# Fitting a nanobody to UPF0235 protein IPM54_15470

How can a binder grip a surface where positively charged arginines lie beside greasy side chains? Covering charged groups costs them their water, while hydrophobic groups benefit from burial. The strands of our target, UPF0235 protein IPM54_15470 from Polyangiaceae, pose this problem. All structures and binding effects here are computed, not measured.

Target sequence, possibly one domain of the protein: MSQPPNSLPGEWDRLEVSERAGAVRFSVHVRPRSSRSAIIGVRDGSLDVALTSPPAEGAANDELRKLLARAFEVTRRDVNIIVGLASRSKLIEINGITPALVRELLSKAKR

Starting nanobody (VHH): QVQLVESGGGLVQAGGSLRLACIASGRTSSIDLVAWFRQAPGKEREFVAAIQWDGRFTYYGESVKGRFTISRDNAKNTVYLQMNRLKPEDTAVYFCAAVEKGRYGSDENTVFDFWGQGTQVTVSS

Co-folded model of the target and the binder:
Amino acid sequence: MSQPPNSLPGEWDRLEVSERAGAVRFSVHVRPRSSRSAIIGVRDGSLDVALTSPPAEGAANDELRKLLARAFEVTRRDVNIIVGLASRSKLIEINGITPALVRELLSKAKR
Amino acid sequence: QVQLVESGGGLVQAGGSLRLACIASGRTSSIDLVAWFRQAPGKEREFVAAIQWDGRFTYYGESVKGRFTISRDNAKNTVYLQMNRLKPEDTAVYFCAAVEKGRYGSDENTVFDFWGQGTQVTVSS
């Protein structure tokens, strides 16, 4: 099949992203105990993410850092969980990318 | 360093409003983010809201989204928490906290370097 869908233009534009000094910040909503580790979409301005880890503590945070690092083509050191470390709603900072690149990479990651 | 002083707590009836203030002094240029946390007796400390010190971006906990608003006044080095439609379950000691630029860790206690003393908010039925 040679026709990629043009559906969902602007889905990733609904992600609320702030830029600061060579980094981006956005909120993430985590769905724990999922069957797979994946970026799902955008929910109320936040990135909606499924993780396989239970909601407890460091395992979910480590899994989240891995998922985001791969999706945004950065190292784990570039992904920081600033707020909400013990909750399903988290504030994330990623160094070395721009809001435009965030949306571009999210579009590519779905494929 | 940085010193944080909260004010504005008190007793209020359910459905009412309060406005908390967090006044920062000292080396305030190093601040990246100011956040409000709360802790009720016998419960774990809960994230309430956060605001970038030099920016426009705000963040809210699920239990307060749509009811609470965090804002700042750069001229006064002050961050406000406007709390509307208060419920008895909002009863807690409210703390403001700050993190310096570039200081992030694996849990909330290690990320926030400076804490205020807390201010009591009591919401009666």
């Amino acid at each position: 099949m040679s026709q990629p869908p043009n559906s969902l233009p602007g889905e990733w534009d609904r992600l609320e992203v702030s830029e600061r000094a060579g980094a981006v910040r956005f909120s993430v909503h985590v769905r724990p105990r999922s069957s797979r580790s994946a970026i799902i979409g955008v929910r109320d301005g936040s990135l909606d993410v499924a993780l396989t880890s239970p909601p407890a503590e460091g395992a979910a945070n480590d899994e989240l850092r891995k998922l985001l690092a791969r999706a945004f083509e950065v190292t784990r050191r570039d992904v920081n969980i600033i707020v909400g470390l013990a909750s399903r709603s988290k504030l994330i900072e990623i160094n070395g990318i721009t809001p435009a690149l965030v949306r571009e990479l999210l579009s590519k990651a779905k494929r | 360093q940085v010193q944080l002083v909260e004010s504005g707590g008190g007793l209020v009836q359910a459905g009412g409003s309060l406005r908390l203030a967090c006044i920062a002094s000292g080396r305030t240029s190093s601040i990246d983010l100011v956040a409000w946390f709360r802790q009720a007796p016998g419960k774990e400390r809960e994230f309430v809201a956060a605001i970038q010190w030099d920016g426009r971006f705000t963040y809210y906990g699920e239990s307060v989204k749509g009811r609470f608003t965090i804002s700042r006044d750069n001229a006064k080095n002050t961050v406000y928490l406007q709390m509307n439609r208060l419920k008895p379950e909002d009863t807690a000691v409210y703390f403001c906290a700050a993190v310096e630029k570039g200081r992030y860790g694996s849990d909330e206690n290690t990320v926030f370097d400076f804490w205020g003393q807390g201010t009591q908010v009591t919401v009666s039925s």

Numbering is sequential along each chain, with no antibody scheme. Every edit is made to the binder and judged against the baseline, the best design so far.

## 1. p.Gln52Arg

Problem: What happens when arginine replaces Gln52 in the CDR2 loop?

Solution: The design is predicted to bind much more weakly. Gln52 hydrogen-bonds to target Ser18 and Arg25, whereas the arginine version finds no reliable pose. Added positive charge beside target Arg20 and Arg25 probably causes repulsion. The baseline stays.

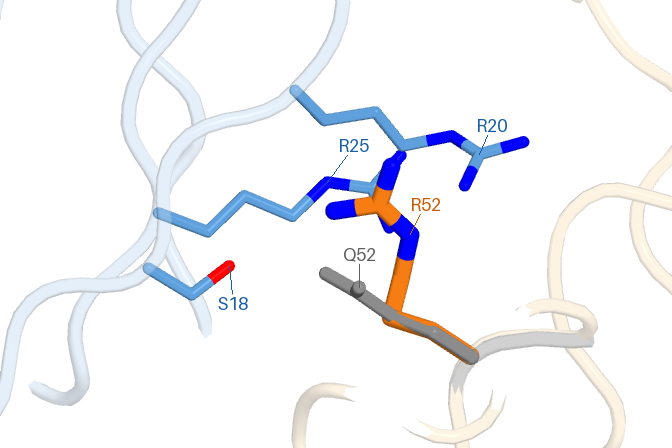
The p.Gln52Arg variant is laid onto the earlier pose, with the old side chain gray, the new one orange, and target Ser18, Arg20 and Arg25 blue. These views use one predicted model apiece and draw its polar contacts as dashes; the description keeps to bonds found in a majority of the models.

## 2. p.Gln52Trp

Problem: How does a large, uncharged ring fare at the same position?

Solution: It ranks worse and is dropped. No dependable placement emerges, so new contacts cannot be read. Tryptophan is plausibly too bulky and too poor a substitute for glutamine's hydrogen-bonding amide.

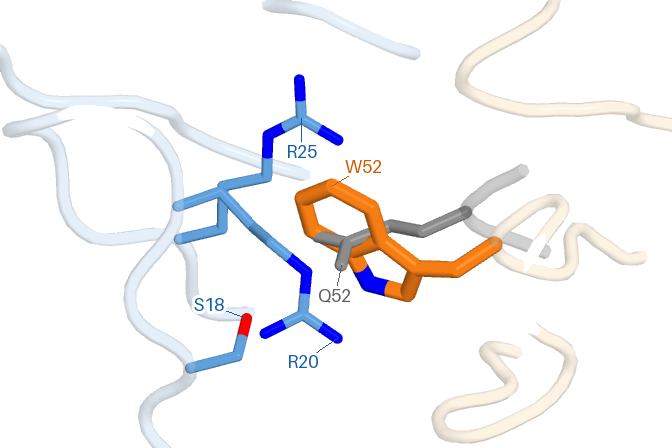
The p.Gln52Trp edit is shown with target Ser18, Arg20 and Arg25.

## 3. p.Tyr104Phe

Problem: What does removing the hydroxyl from Tyr104 in CDR3 do?

Solution: Predicted binding is about the same, so the baseline stands. Tyr104 hydrogen-bonds to target Arg25 and rests against Asn80 and Ile82. Phenylalanine keeps only Ile82, while binder Phe37 gains contact with target Val83. The hydroxyl appears dispensable.

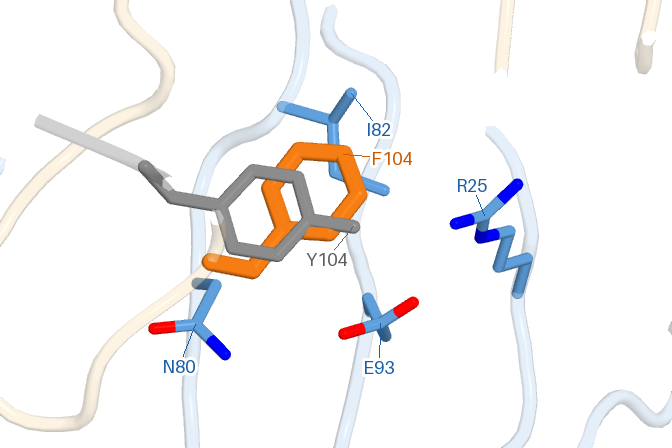
The p.Tyr104Phe edit appears with target Arg25, Asn80, Ile82 and Glu93.

## 4. p.Phe57Tyr

Problem: What follows from adding a hydroxyl to Phe57 in CDR2?

Solution: This design is expected to be a weaker binder and is set aside. Phe57 lies against target Val17 and Ser18, but with tyrosine the pose is uncertain. The hydroxyl may be costly to bury here.

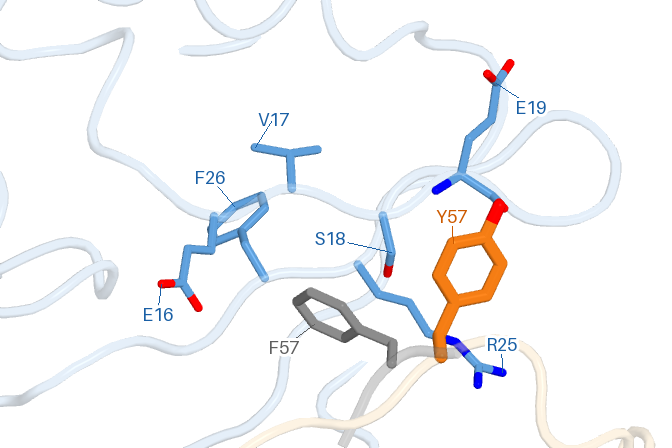
The p.Phe57Tyr edit is drawn near target Val17, Ser18, Arg25 and Phe26.

## 5. p.Asp32Asn

Problem: How does the interface respond when Asp32 in CDR1 becomes a neutral amide?

Solution: The modelled interaction gets far weaker, and the edit is discarded. Asp32 forms salt bridges with target Arg20 and Arg25; the asparagine design has no trustworthy pose. These side chains are similar in size, so the lost charge is the likely cause.

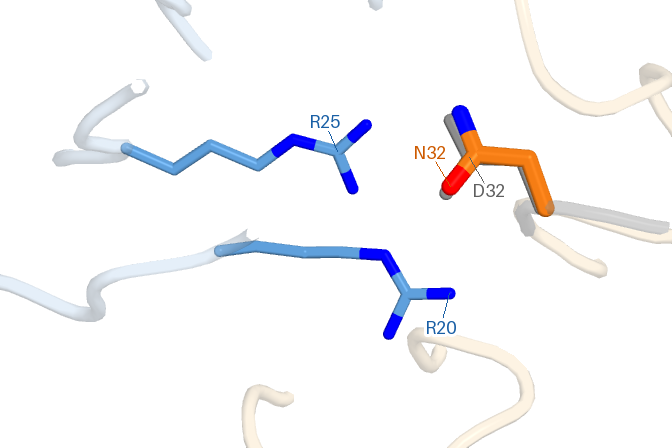
The p.Asp32Asn variant is overlaid on the earlier pose beside target Arg20 and Arg25.

## 6. p.Tyr59Phe

Problem: What happens when Tyr59, also in CDR2, loses its hydroxyl?

Solution: The design is predicted to bind much more tightly and becomes the baseline. Tyr59 packs against target Leu91. In a shifted pose, Phe59 keeps that contact and adds Ser27, Val83, Ser89 and Lys90.

Elsewhere, binder Phe57 gains target Phe26 and Leu91, and binder Glu62 reaches target Ser89. Binder Tyr104 lets go of target Arg25, Asn80 and Ile82. Without a hydroxyl needing water or a partner, the ring at 59 can probably settle deeper against the strands.

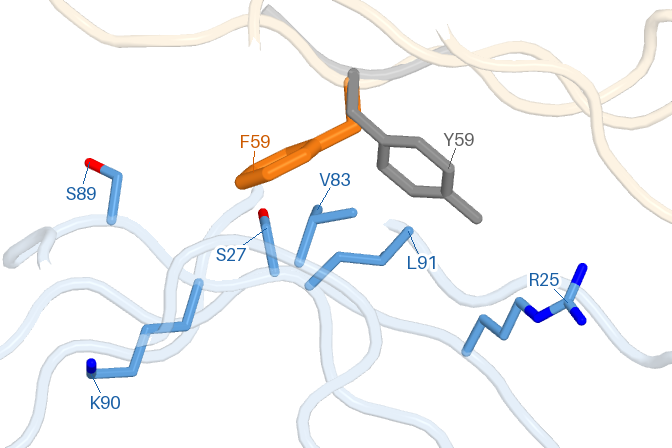
The p.Tyr59Phe edit is shown among target Ser27, Val83, Ser89, Lys90 and Leu91.

## 7. p.Gly102Ser

Problem: What does a small side chain do in place of Gly102 in CDR3?

Solution: The design ranks worse and is not kept. Neither residue touches the target steadily. However, binder Ser106 and Glu108 lose their backbone hydrogen bonds with target Ile81, and binder Asp107 leaves target Leu85. Glycine may permit a loop shape that serine disfavors.

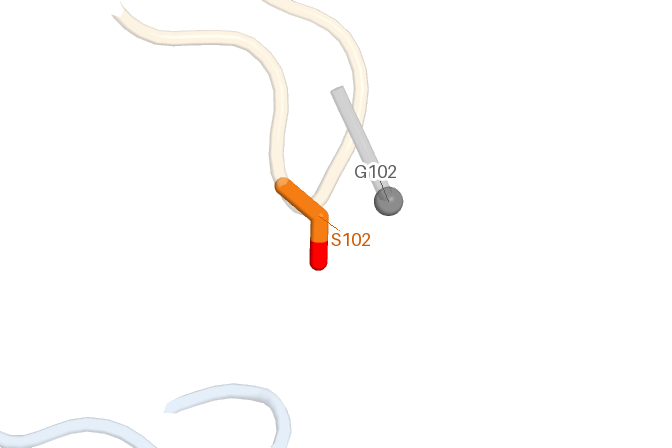
The p.Gly102Ser edit is shown with no target residue close enough to draw.

## 8. p.Glu108Ser

Problem: What results from shortening Glu108 in CDR3 to serine?

Solution: Binding is predicted to be weaker, so Glu108 stays. It pairs backbone to backbone with target Ile81 and Ile82, packs against Val83 and Leu85, and hydrogen-bonds to the backbone of Gly84 and Leu85. Serine merely grazes Leu85.

Binder Ser106, Asp107 and Glu62 also lose contacts, and gains at Leu33, Phe57 and Tyr104 do not compensate. Glutamate's reach and carboxylate probably anchor the loop.

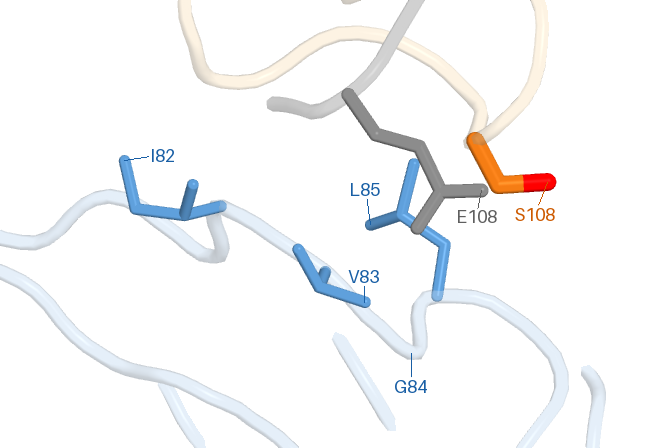
The p.Glu108Ser edit appears beside target Ile82, Val83, Gly84 and Leu85.

## 9. p.Gln52Arg

Problem: How does arginine at 52 fare now that the binder carries Phe59?

Solution: It ranks far worse and is rejected. In this baseline, Gln52 leans on target Arg20 as well as bonding to Ser18 and Arg25. Arginine again leaves no convincing pose, consistent with repulsion between like charges.

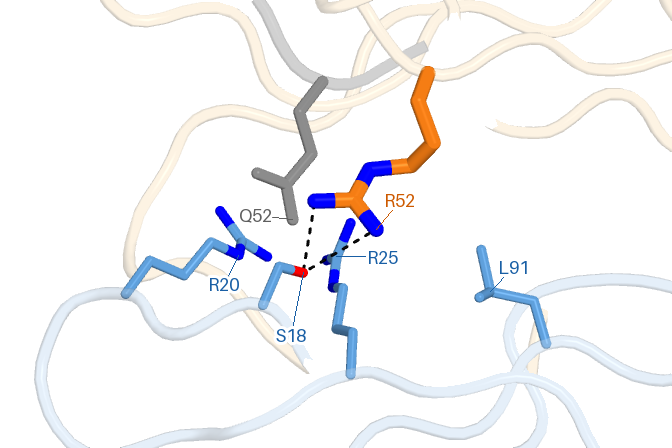
The p.Gln52Arg edit is drawn with target Ser18, Arg20, Arg25 and Leu91.

## 10. p.Glu108Tyr

Problem: What happens with an aromatic side chain at 108?

Solution: A much weaker binder is expected, and the baseline holds. The pose moves, and Tyr108 retains only packing against target Leu85, giving up glutamate's hydrogen bonds. Binder Gln52, Ser106 and Asp107 lose contacts too, although binder Lys65 gains a hydrogen bond to the backbone of target Asp44. Like serine, tyrosine seems unable to replace the carboxylate anchor.

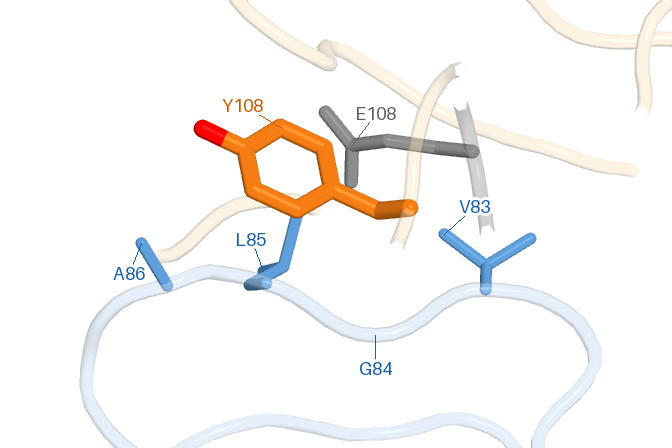
For p.Glu108Tyr, the old binder is laid onto the new pose near target Val83, Gly84, Leu85 and Ala86.

## 11. p.Lys101Trp

Problem: What is the effect of exchanging Lys101 in CDR3 for tryptophan?

Solution: The design is predicted to bind worse and is left behind. Lysine sits near the like charge of target Arg20, and tryptophan packs against that arginine instead. Binder Tyr104 also regains target Arg25 and Ile82. Yet binder Ser106 and Glu108 lose their backbone pairing with the target strand, which probably outweighs the local relief.

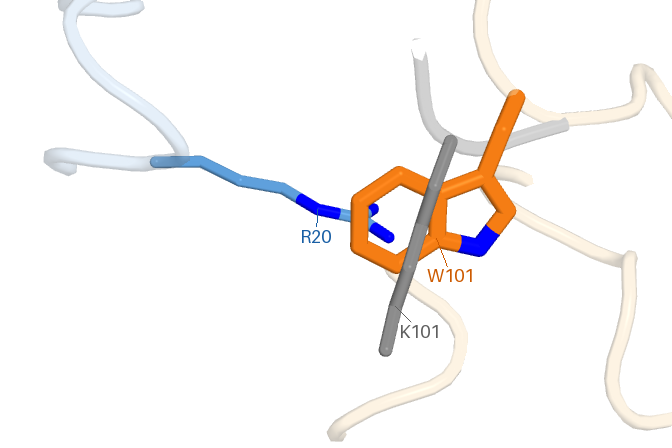
The p.Lys101Trp edit is shown next to target Arg20.

## 12. p.Gln52Leu

Problem: How does leucine, near glutamine in size but nonpolar, fare at 52?

Solution: The modelled interaction weakens, so the baseline is unchanged. Leucine touches target Arg25 but cannot make glutamine's hydrogen bonds. The pose shifts, with new contacts from binder Leu33, Tyr104 and Thr110 and losses at Glu62, Ser106 and Asp107. This spot appears to need a polar partner.

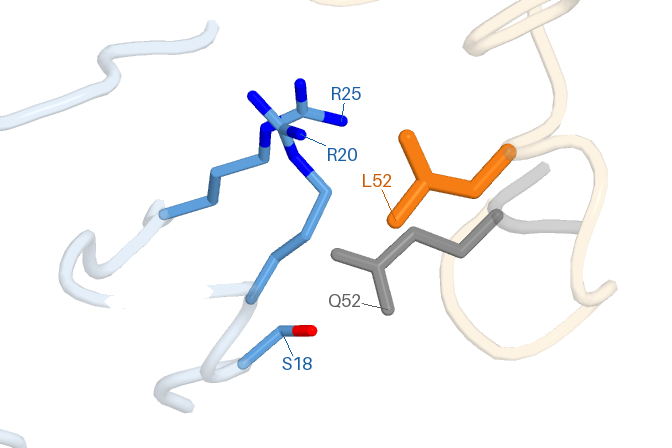
The p.Gln52Leu edit appears with target Ser18, Arg20 and Arg25.

## 13. p.Phe57Tyr

Problem: What does tyrosine at 57 do alongside Phe59?

Solution: It ranks worse, and Phe57 remains. Phenylalanine packs against target Ser18, Phe26 and Leu91. Tyrosine keeps Leu91 and hydrogen-bonds to the side chain and backbone of Ser27. Binder Asp32 gains packing against target Arg20, but binder Gln52 loses its bond to Arg25. The new hydrogen bonds apparently do not repay what is displaced.

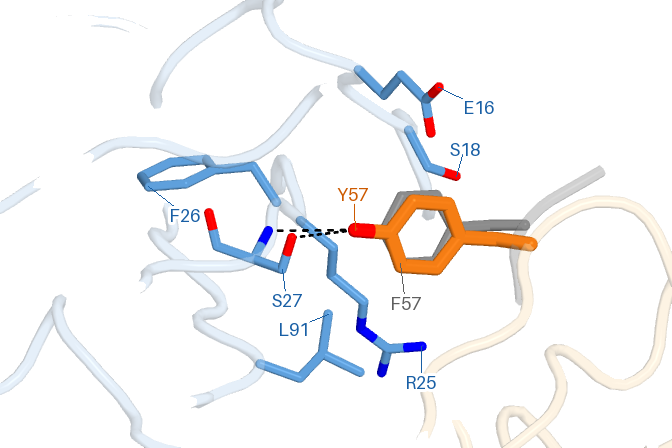
The p.Phe57Tyr edit is drawn among target Ser18, Arg25, Phe26, Ser27 and Leu91.

## 14. p.Tyr104Lys

Problem: What happens when a flexible, positive lysine replaces Tyr104?

Solution: This design is expected to be a stronger binder and takes over as the baseline. Neither side chain holds a steady target contact in this pose, so the contacts do not explain the gain.

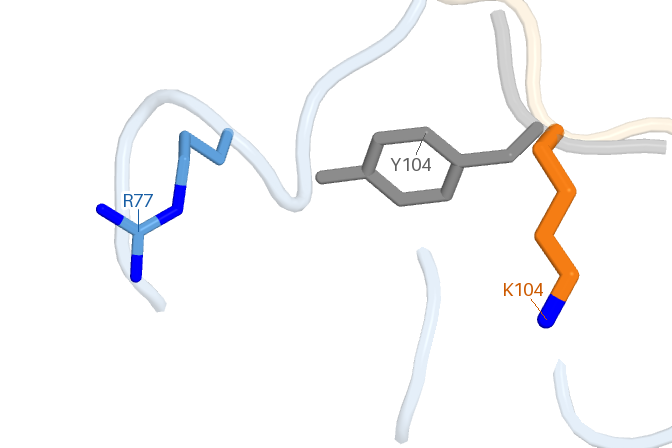
The p.Tyr104Lys edit is shown with target Arg77.

## 15. p.Gln52Phe

Problem: How does a phenyl ring at 52 suit the current baseline?

Solution: The design is predicted to bind more weakly and is not carried forward. Phenylalanine rests against target Arg25, giving up glutamine's hydrogen bonds to Ser18 and Arg25 and its contact with Arg20. As with leucine, packing alone seems a poor exchange.

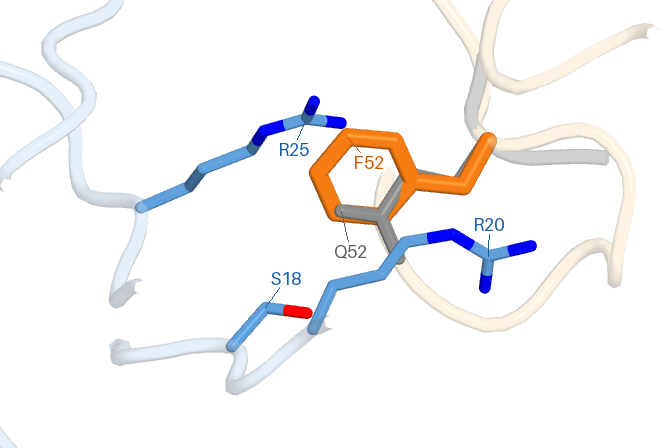
The p.Gln52Phe edit appears near target Ser18, Arg20 and Arg25.

## 16. p.Gln52Glu

Problem: What follows when the amide of Gln52 becomes a carboxylate?

Solution: The modelled interaction gets stronger, and this design becomes the baseline. Glutamate preserves the hydrogen bond to target Ser18 and the packing against Arg20, and forms salt bridges with Arg20 and Arg25. It probably succeeds by keeping glutamine's shape while adding a complementary charge.

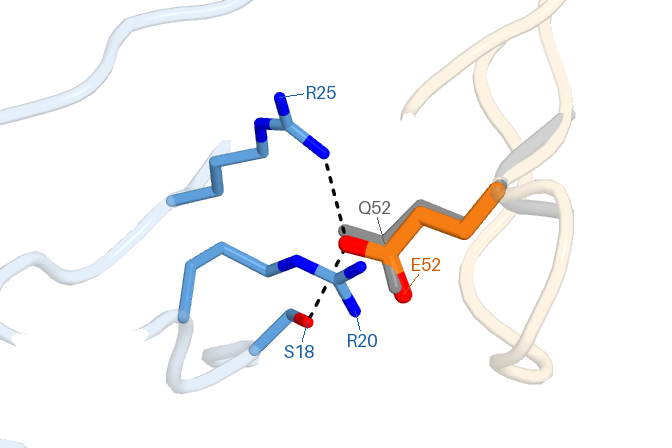
The p.Gln52Glu edit is drawn beside target Ser18, Arg20 and Arg25.

## What this target wants

The best design, p.Gln52Glu/p.Tyr59Phe/p.Tyr104Lys, ranks far better than the start and has a confidently predicted interface.

Final sequence: QVQLVESGGGLVQAGGSLRLACIASGRTSSIDLVAWFRQAPGKEREFVAAIEWDGRFTFYGESVKGRFTISRDNAKNTVYLQMNRLKPEDTAVYFCAAVEKGRKGSDENTVFDFWGQGTQVTVSS

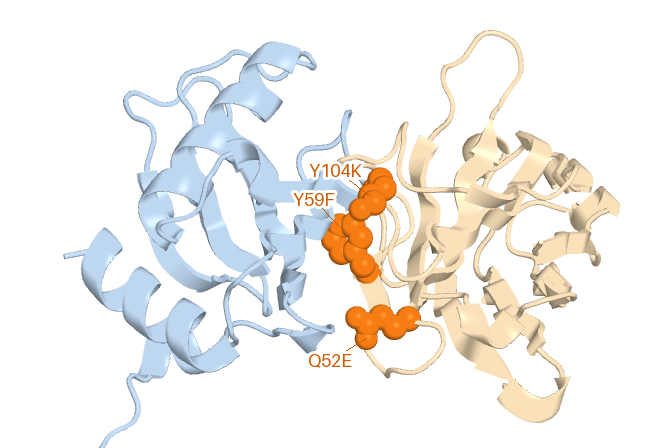
The whole final complex shows the target in pale blue and the binder in pale orange, with side chains that differ from the start as orange spheres.

The predictions favor carboxylates facing target Arg20 and Arg25. Binder Asp32 and Glu52 pair with both, and Asp54 with Arg20. Neutralizing position 32 is disfavored, as are positive, bulky or greasy residues at 52.

On the neighboring strand surface, they favor phenylalanine over tyrosine at binder 57 and 59, around target Leu91. Binder Phe47, Phe59 and Phe112 cover target Val83.

In CDR3, they favor keeping Glu108 against target Gly84 and Leu85, with Gly102 and Lys101 apparently supporting the loop's shape. Lysine is preferred to tyrosine at 104, for reasons that remain unclear. Edits that break the backbone pairing of binder Ser106 and Glu108 with the target's Ile81–Ile82 stretch are best avoided: even when they add contacts, predicted binding suffers.